Interviewer: The target is a sulfurtransferase TusA family protein: MNKESETIPDKTIDCIGLFCPIPIFNTTEAINTIEIGEVLEVLTDDPASTHDIPRWAKRTGHKFLKFEDLGDNYRFLIERTK

The starting nanobody, numbered sequentially, is: EVKLVESGGGLVQPGGSLRLSCAASGSLSSFPLVGWYRQTPGKQRDLVADISIGGYTDYGDSVKGRFTISRDNTKNTVYLQMNSLKPEDTAVYYCYGWGTLGRDYWGQGTQVTVSS

Folding the sequences together gives this model.
Amino acid sequence: MNKESETIPDKTIDCIGLFCPIPIFNTTEAINTIEIGEVLEVLTDDPASTHDIPRWAKRTGHKFLKFEDLGDNYRFLIERTK
Amino acid sequence: EVKLVESGGGLVQPGGSLRLSCAASGSLSSFPLVGWYRQTPGKQRDLVADISIGGYTDYGDSVKGRFTISRDNTKNTVYLQMNSLKPEDTAVYYCYGWGTLGRDYWGQGTQVTVSS
Repeated sequence: MNKESETIPDKTIDCIGLFCPIPIFNTTEAINTIEIGEVLEVLTDDPASTHDIPRWAKRTGHKFLKFEDLGDNYRFLIERTK
Repeated sequence: EVKLVESGGGLVQPGGSLRLSCAASGSLSSFPLVGWYRQTPGKQRDLVADISIGGYTDYGDSVKGRFTISRDNTKNTVYLQMNSLKPEDTAVYYCYGWGTLGRDYWGQGTQVTVSS
């Protein structure tokens, strides 16, 4: 069943209230704590993260599944590929 | 499937200005990164500017202070304001989007020529 926002993450990290470079650092560490093929959810409200996380995913080759602007914060879903 | 279509290119004298537009056929709000690359013959495409959904911008060193990128998600359009143009800015300018599943989306390119 495929609905908007139906991807269920295997792990969530909450970076709300944290500023550059902490959210990207935590994301980099957390992706290694899940298995290949599993999904990491990242929550952040730092505007720099909206640039940093996509660039990191692009650079590393992890699969960028979803981005949502939730108004008060941002939500990312990243699938580990290696 | 989003398509990106550039406009606004042309011939301009050194010191002049141009504004490039990139119209998306779908929602730009699903792109965490959009921007502009440029290419001269025989060279790789180089980053000119990109802008994140959160409004965070990055610029190539040679255009900082002269070019300004913006995005309007309600109009599904990305803009590049190019001021103080130099002959070395002559290139084909490509709209670029990076979307879900890591997909690259490229426009067809628009020629900018800066010459006396």

Designer: Every structure and every effect of a swap is inferred from computed predictions, not measured.

Interviewer: What does Leu33Phe + Ile53Val + Tyr96Arg do to the binder?

Designer: Leu33 rests on target Pro54 and Arg55, Ile53 on target Phe67, and Tyr96 on target Lys58. The mutant ranks far worse than the start. It has no reliable predicted placement, so the cause is unclear.

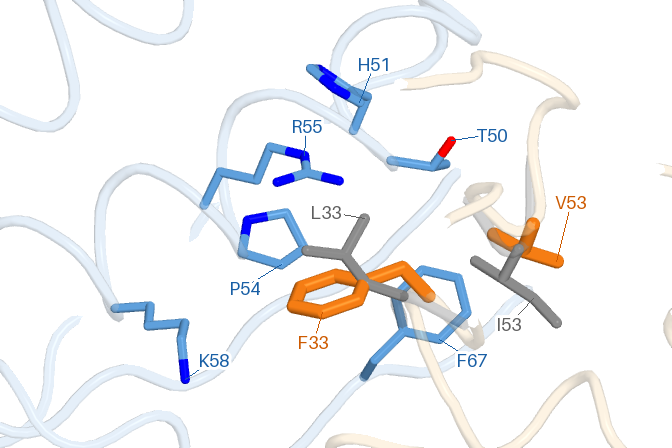
Leu33Phe and Ile53Val, old side chains gray and new orange, with target Pro54, Arg55 and Phe67 in blue. Here and below, any dashes link polar atoms that lie close in one sampled model; the text counts only contacts that most of the models share.

Interviewer: And Ile53Phe + Gly99Trp?

Designer: Ile53 touches target Phe67, while Gly99 has no steady partner. Predicted binding is weaker, and the pose is uncertain. Both swaps add bulk, which the loops may struggle to accommodate.

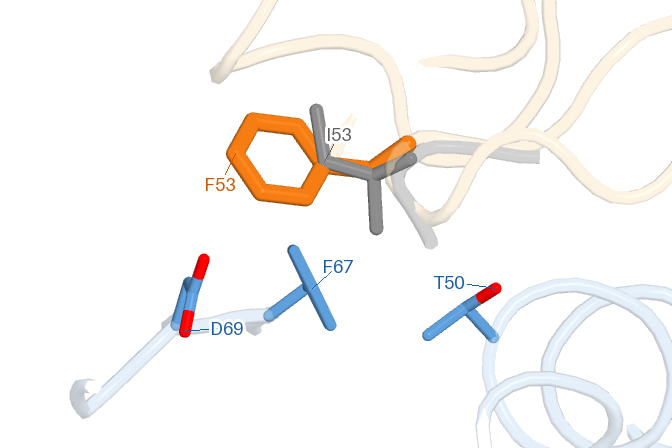
Ile53Phe beside target Thr50, Phe67 and Asp69.

Interviewer: What about Tyr56Arg + Thr100Ser?

Designer: Tyr56 covers target Pro47, Ala48 and His51, and Thr100 meets target Leu65. The calculation disfavors the pair and settles on no clear pose. Flexible, charged arginine may be a poor substitute for a flat ring.

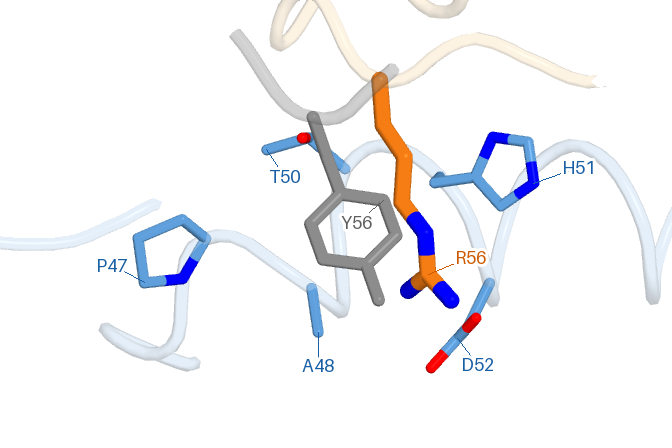
Tyr56Arg near target Pro47, Ala48 and His51.

Interviewer: How does Ser52Thr + Tyr96Phe fare?

Designer: Ser52 hydrogen-bonds to target Thr50 and touches His51; Tyr96 lies against target Lys58. This ranks worse, without a dependable structure. An added methyl or a missing hydroxyl could be responsible.

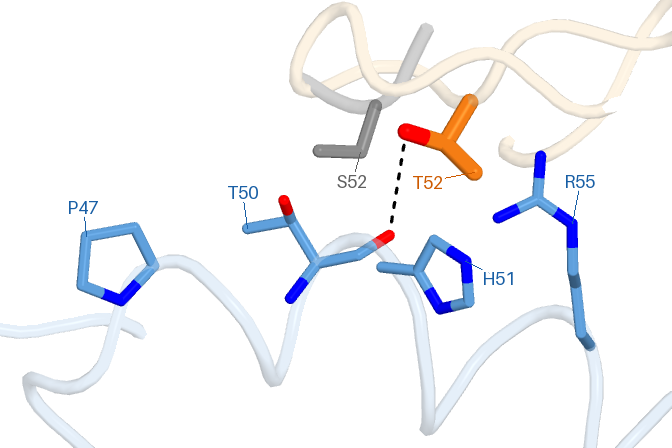
Ser52Thr with target Thr50 and His51.

Interviewer: And Thr57Met + Gly99Ser?

Designer: Neither Thr57 in CDR2 nor Gly99 in CDR3 steadily touches the target. The mutant ranks better and becomes the current lead. The new residues also lack steady partners, and binder Thr100 leaves target Leu65, so contacts do not explain the gain.

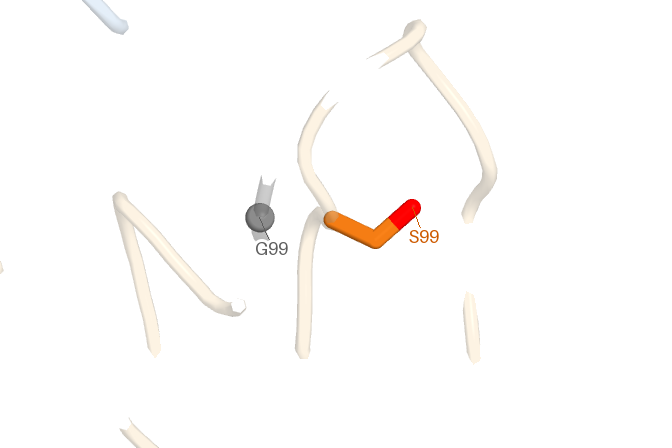
Gly99Ser, with no target residue close enough to draw.

Interviewer: What happens with Asp58Gly + Trp98Leu?

Designer: Asp58, initially salt-bridged to target Arg55, now leans on His51. Trp98 spans target Pro54, Ala57, Lys58 and Phe64. Predicted binding is stronger, so both swaps join the current lead.

The Gly58 backbone hydrogen-bonds to target His51, while Leu98 keeps only Phe64. Binder Asp50 gains a salt bridge to target Arg55, binder Pro32 trades target Pro54 for Phe67, and binder Ile53 reaches target Thr50, although Tyr96 loses a hydrogen bond to target Lys58. The smaller side chains may together let the binder settle differently.

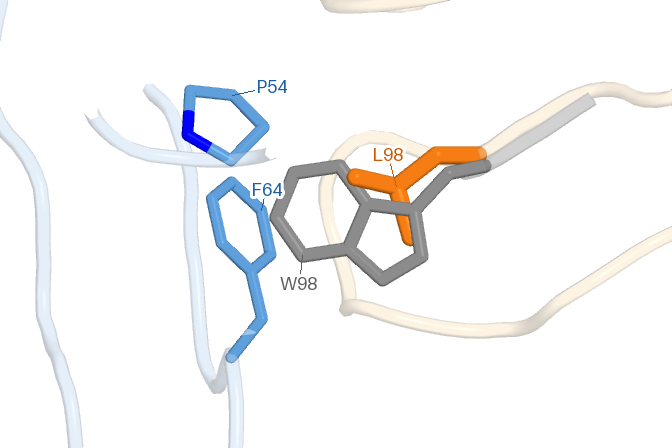
Trp98Leu by target Pro54 and Phe64, with the old binder overlaid on the new pose.

Interviewer: What about Gly54Asp + Tyr96Phe?

Designer: The Gly54 backbone hydrogen-bonds to target Thr50, and Tyr96 grazes target Lys58. This ranks far worse than the current lead. Asp54 meets target Pro47 and hydrogen-bonds to Tyr74, while Phe96 rests on target Lys58. Losing the backbone bond, or bringing negative charge toward target Asp69, might outweigh those contacts.

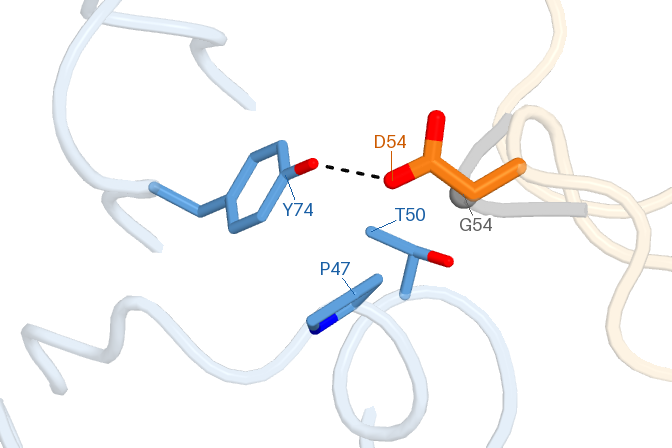
Gly54Asp among target Pro47, Thr50 and Tyr74.

Interviewer: And Pro32Ile + Gly58Asp + Leu101Gly?

Designer: Pro32 touches target Phe64 and Phe67, Gly58 bonds to target His51, and Leu101 meets target Lys66. The calculation strongly disfavors this mutant and cannot place it reliably. With separate parts of the interface changing, no single swap takes the blame.

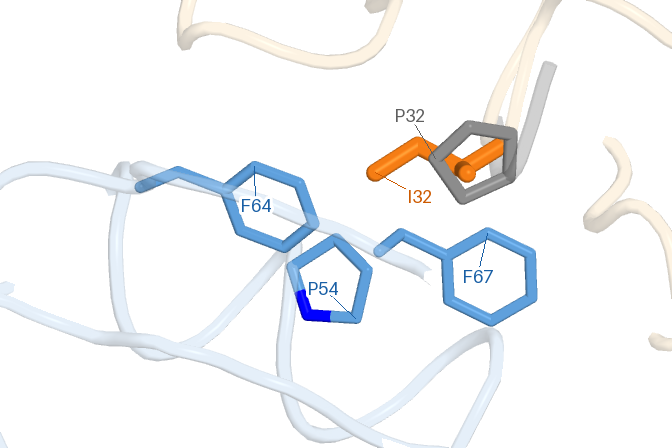
Pro32Ile overlaid on the earlier pose, near target Phe64 and Phe67.

Interviewer: How about Leu33Phe + Leu101Val?

Designer: Leu33 contacts target Arg55, and Leu101 target Lys66. Predicted binding is much weaker. Phe33 spreads across target His51, Pro54 and Arg55, but Val101 only skims the target strand from Phe64 to Lys66. The ring may crowd the helix, or valine may be too short.

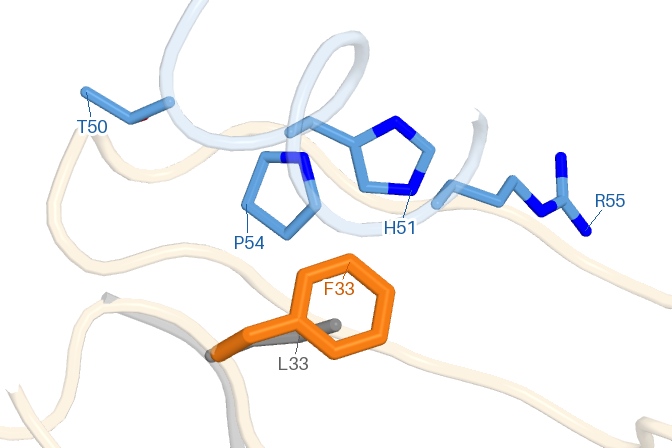
Leu33Phe against target His51, Pro54 and Arg55.

Interviewer: What comes of Asp50Gln + Tyr56Met + Met57Thr?

Designer: Asp50 hydrogen-bonds to target His51 and pairs with Arg55. Tyr56 covers target Pro47, Ala48 and His51, which Met57 brushes. The mutant ranks far worse, with no trustworthy pose. Losing the charge or the aromatic ring is a plausible cause.

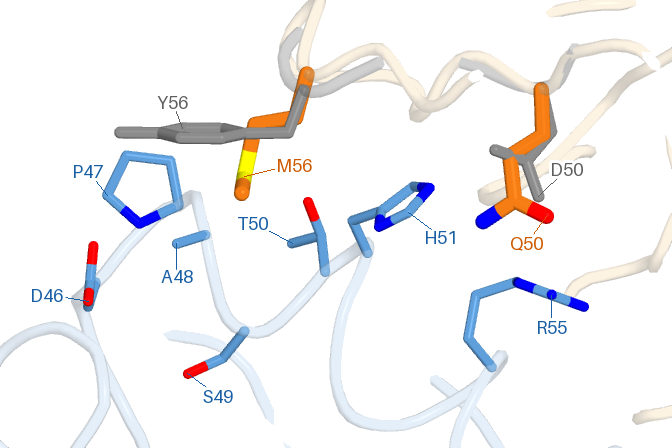
Tyr56Met and Asp50Gln on the earlier pose, with target Pro47, His51 and Arg55.

Interviewer: And Tyr56Gly + Gly102Ser?

Designer: Tyr56 covers that same patch, while Gly102 lightly touches target Phe64 and Leu65. This pair is heavily disfavored by the calculation, and its placement is unresolved. Glycine removes the whole side chain, probably leaving target Pro47 and Ala48 uncovered.

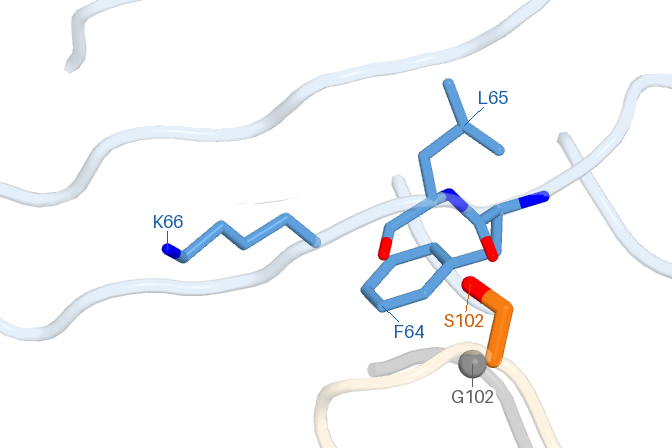
Gly102Ser on the earlier pose, beside target Phe64, Leu65 and Lys66.

Interviewer: What about Ser30Thr + Gly54Arg + Leu98Phe?

Designer: Ser30 grazes target Phe67, Gly54 bonds to target Thr50, and Leu98 sits on target Phe64. Predicted binding is far weaker. Thr30 has no steady partner. Arg54 lies along target Pro47, Thr50 and Tyr74, hydrogen-bonding to the tyrosine, and Phe98 adds target Pro54. The extra bulk may shift the fit, since binder Asp50 loses its packing against target His51.

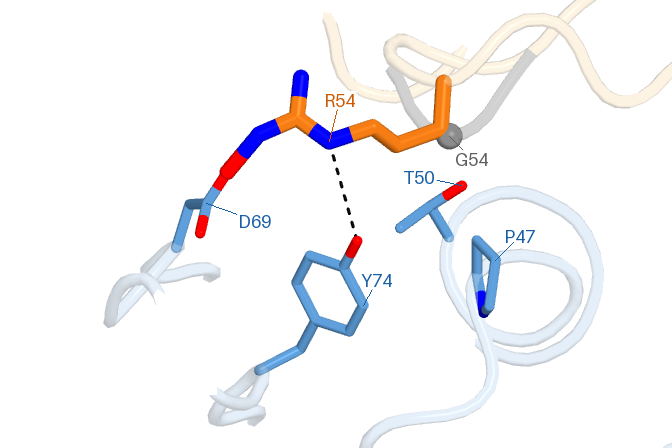
Gly54Arg with target Pro47, Thr50, Asp69 and Tyr74.

Interviewer: How does Asp50Leu + Leu101Arg do?

Designer: Asp50 engages target His51 and Arg55, and Leu101 target Lys66. It ranks far worse, and no convincing complex emerges. Leucine cannot supply aspartate's polar bonds, and arginine may be repelled by the lysine.

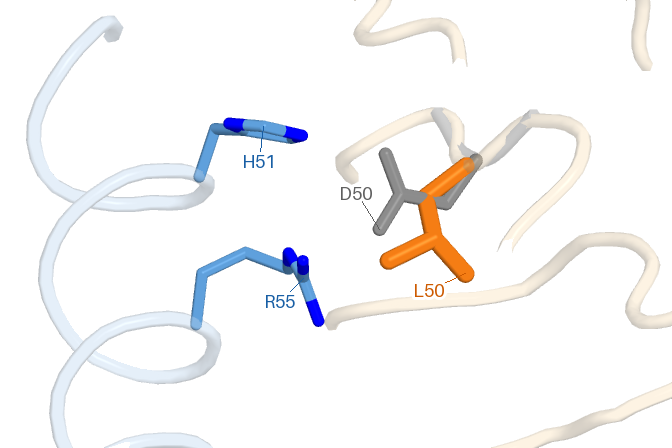
Asp50Leu on the earlier pose, facing target His51 and Arg55.

Interviewer: And Gly58Glu + Thr100Ile?

Designer: Both old residues hydrogen-bond through their backbones, Gly58 to target His51 and Thr100 to the backbone of target Phe67. The calculation strongly disfavors the mutant. Ile100 keeps its bond, while Glu58 trades its own for packing on His51 and a salt bridge to target Arg55. Glutamate might compete with binder Asp50 for that arginine, though isoleucine could also contribute.

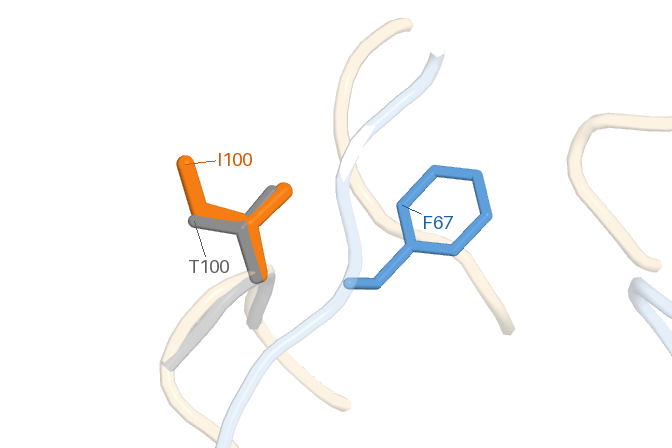
Thr100Ile next to target Phe67.

Interviewer: What happens with Pro32Ala + Gly54Lys + Leu98Ile?

Designer: Pro32 touches target Phe64 and Phe67, Gly54 bonds to target Thr50, and Leu98 meets Phe64. This mutant is favored by the calculation and becomes the current lead.

Ala32 and Ile98 both rest on target Phe64. Lys54 lies against target Thr50 and Tyr74 and forms a salt bridge with Asp69. Neither aspartate nor arginine makes that bridge, so it may repay the lost backbone bond, although no mutant isolates lysine. Elsewhere, binder Leu47 gains target Arg55, and binder Tyr56 lets go of target His51.

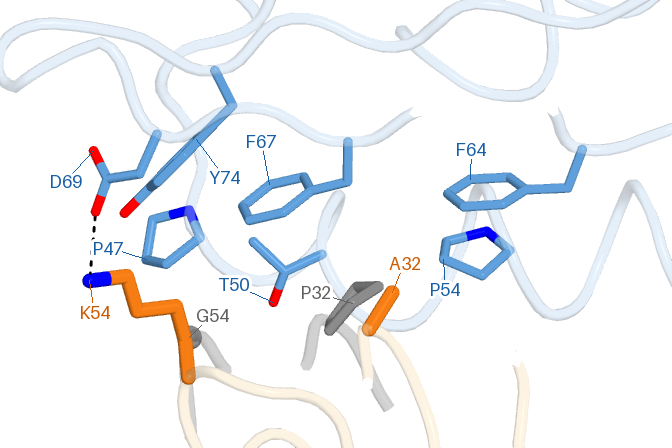
Pro32Ala and Gly54Lys with target Thr50, Phe64, Asp69 and Tyr74.

Interviewer: And Asp50Asn + Tyr96Glu + Arg103Gln?

Designer: Asp50 bonds to target His51 and Arg55, Tyr96 leans on target Lys58, and Arg103 has no steady partner. Predicted binding is weaker. Asn50 keeps the hydrogen bond but loses the salt bridge. Binder Glu96 and Asp104 both pair with target Lys58, apparently without making up the difference.

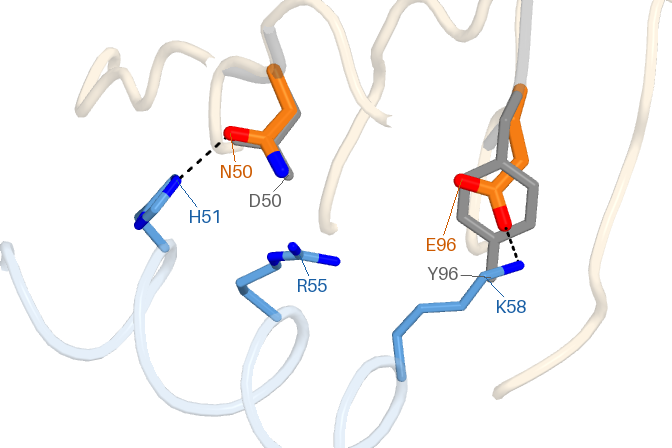
Asp50Asn and Tyr96Glu near target His51, Arg55 and Lys58.

Interviewer: Which design ranks best overall?

Designer: The one carrying Pro32Ala + Gly54Lys + Thr57Met + Asp58Gly + Trp98Ile + Gly99Ser. It ranks far better than the start and has a confidently predicted interface: EVKLVESGGGLVQPGGSLRLSCAASGSLSSFALVGWYRQTPGKQRDLVADISIKGYMGYGDSVKGRFTISRDNTKNTVYLQMNSLKPEDTAVYYCYGISTLGRDYWGQGTQVTVSS

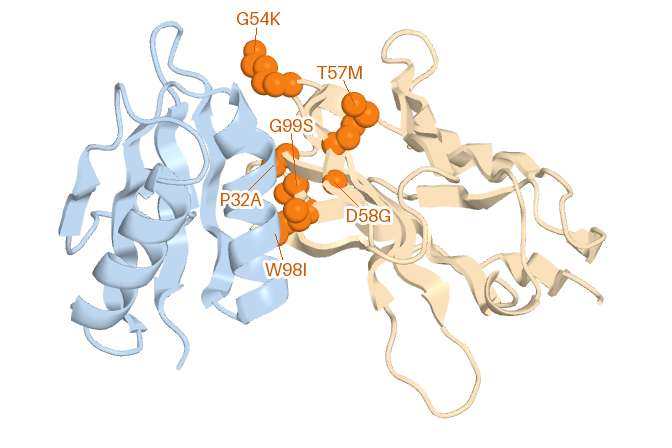
The final complex, target pale blue and binder pale orange, with changed side chains as orange spheres.

Interviewer: What does this target want from a binder?

Designer: Around the target helix bearing His51 and Arg55, the predictions favor a binder with negatively charged Asp50, small hydrogen-bonding Ser52, backbone-bonding Gly58, and leucines at 33 and 47. They also favor aromatic Tyr56 over target Pro47 and Ala48, and Lys54 reaching target Asp69.

Along the target strand from Phe64 to Phe67, they favor modest nonpolar side chains at binder positions 32, 53, 98 and 101, plus a backbone hydrogen bond from position 100.

They disfavor mutants that neutralize binder Asp50, replace Tyr56 or Tyr96, return an acid to 58, or put phenylalanine at 33, 53 or 98. Because the swaps always come in combinations, each preference is an inference, and extra contacts alone do not ensure stronger predicted binding.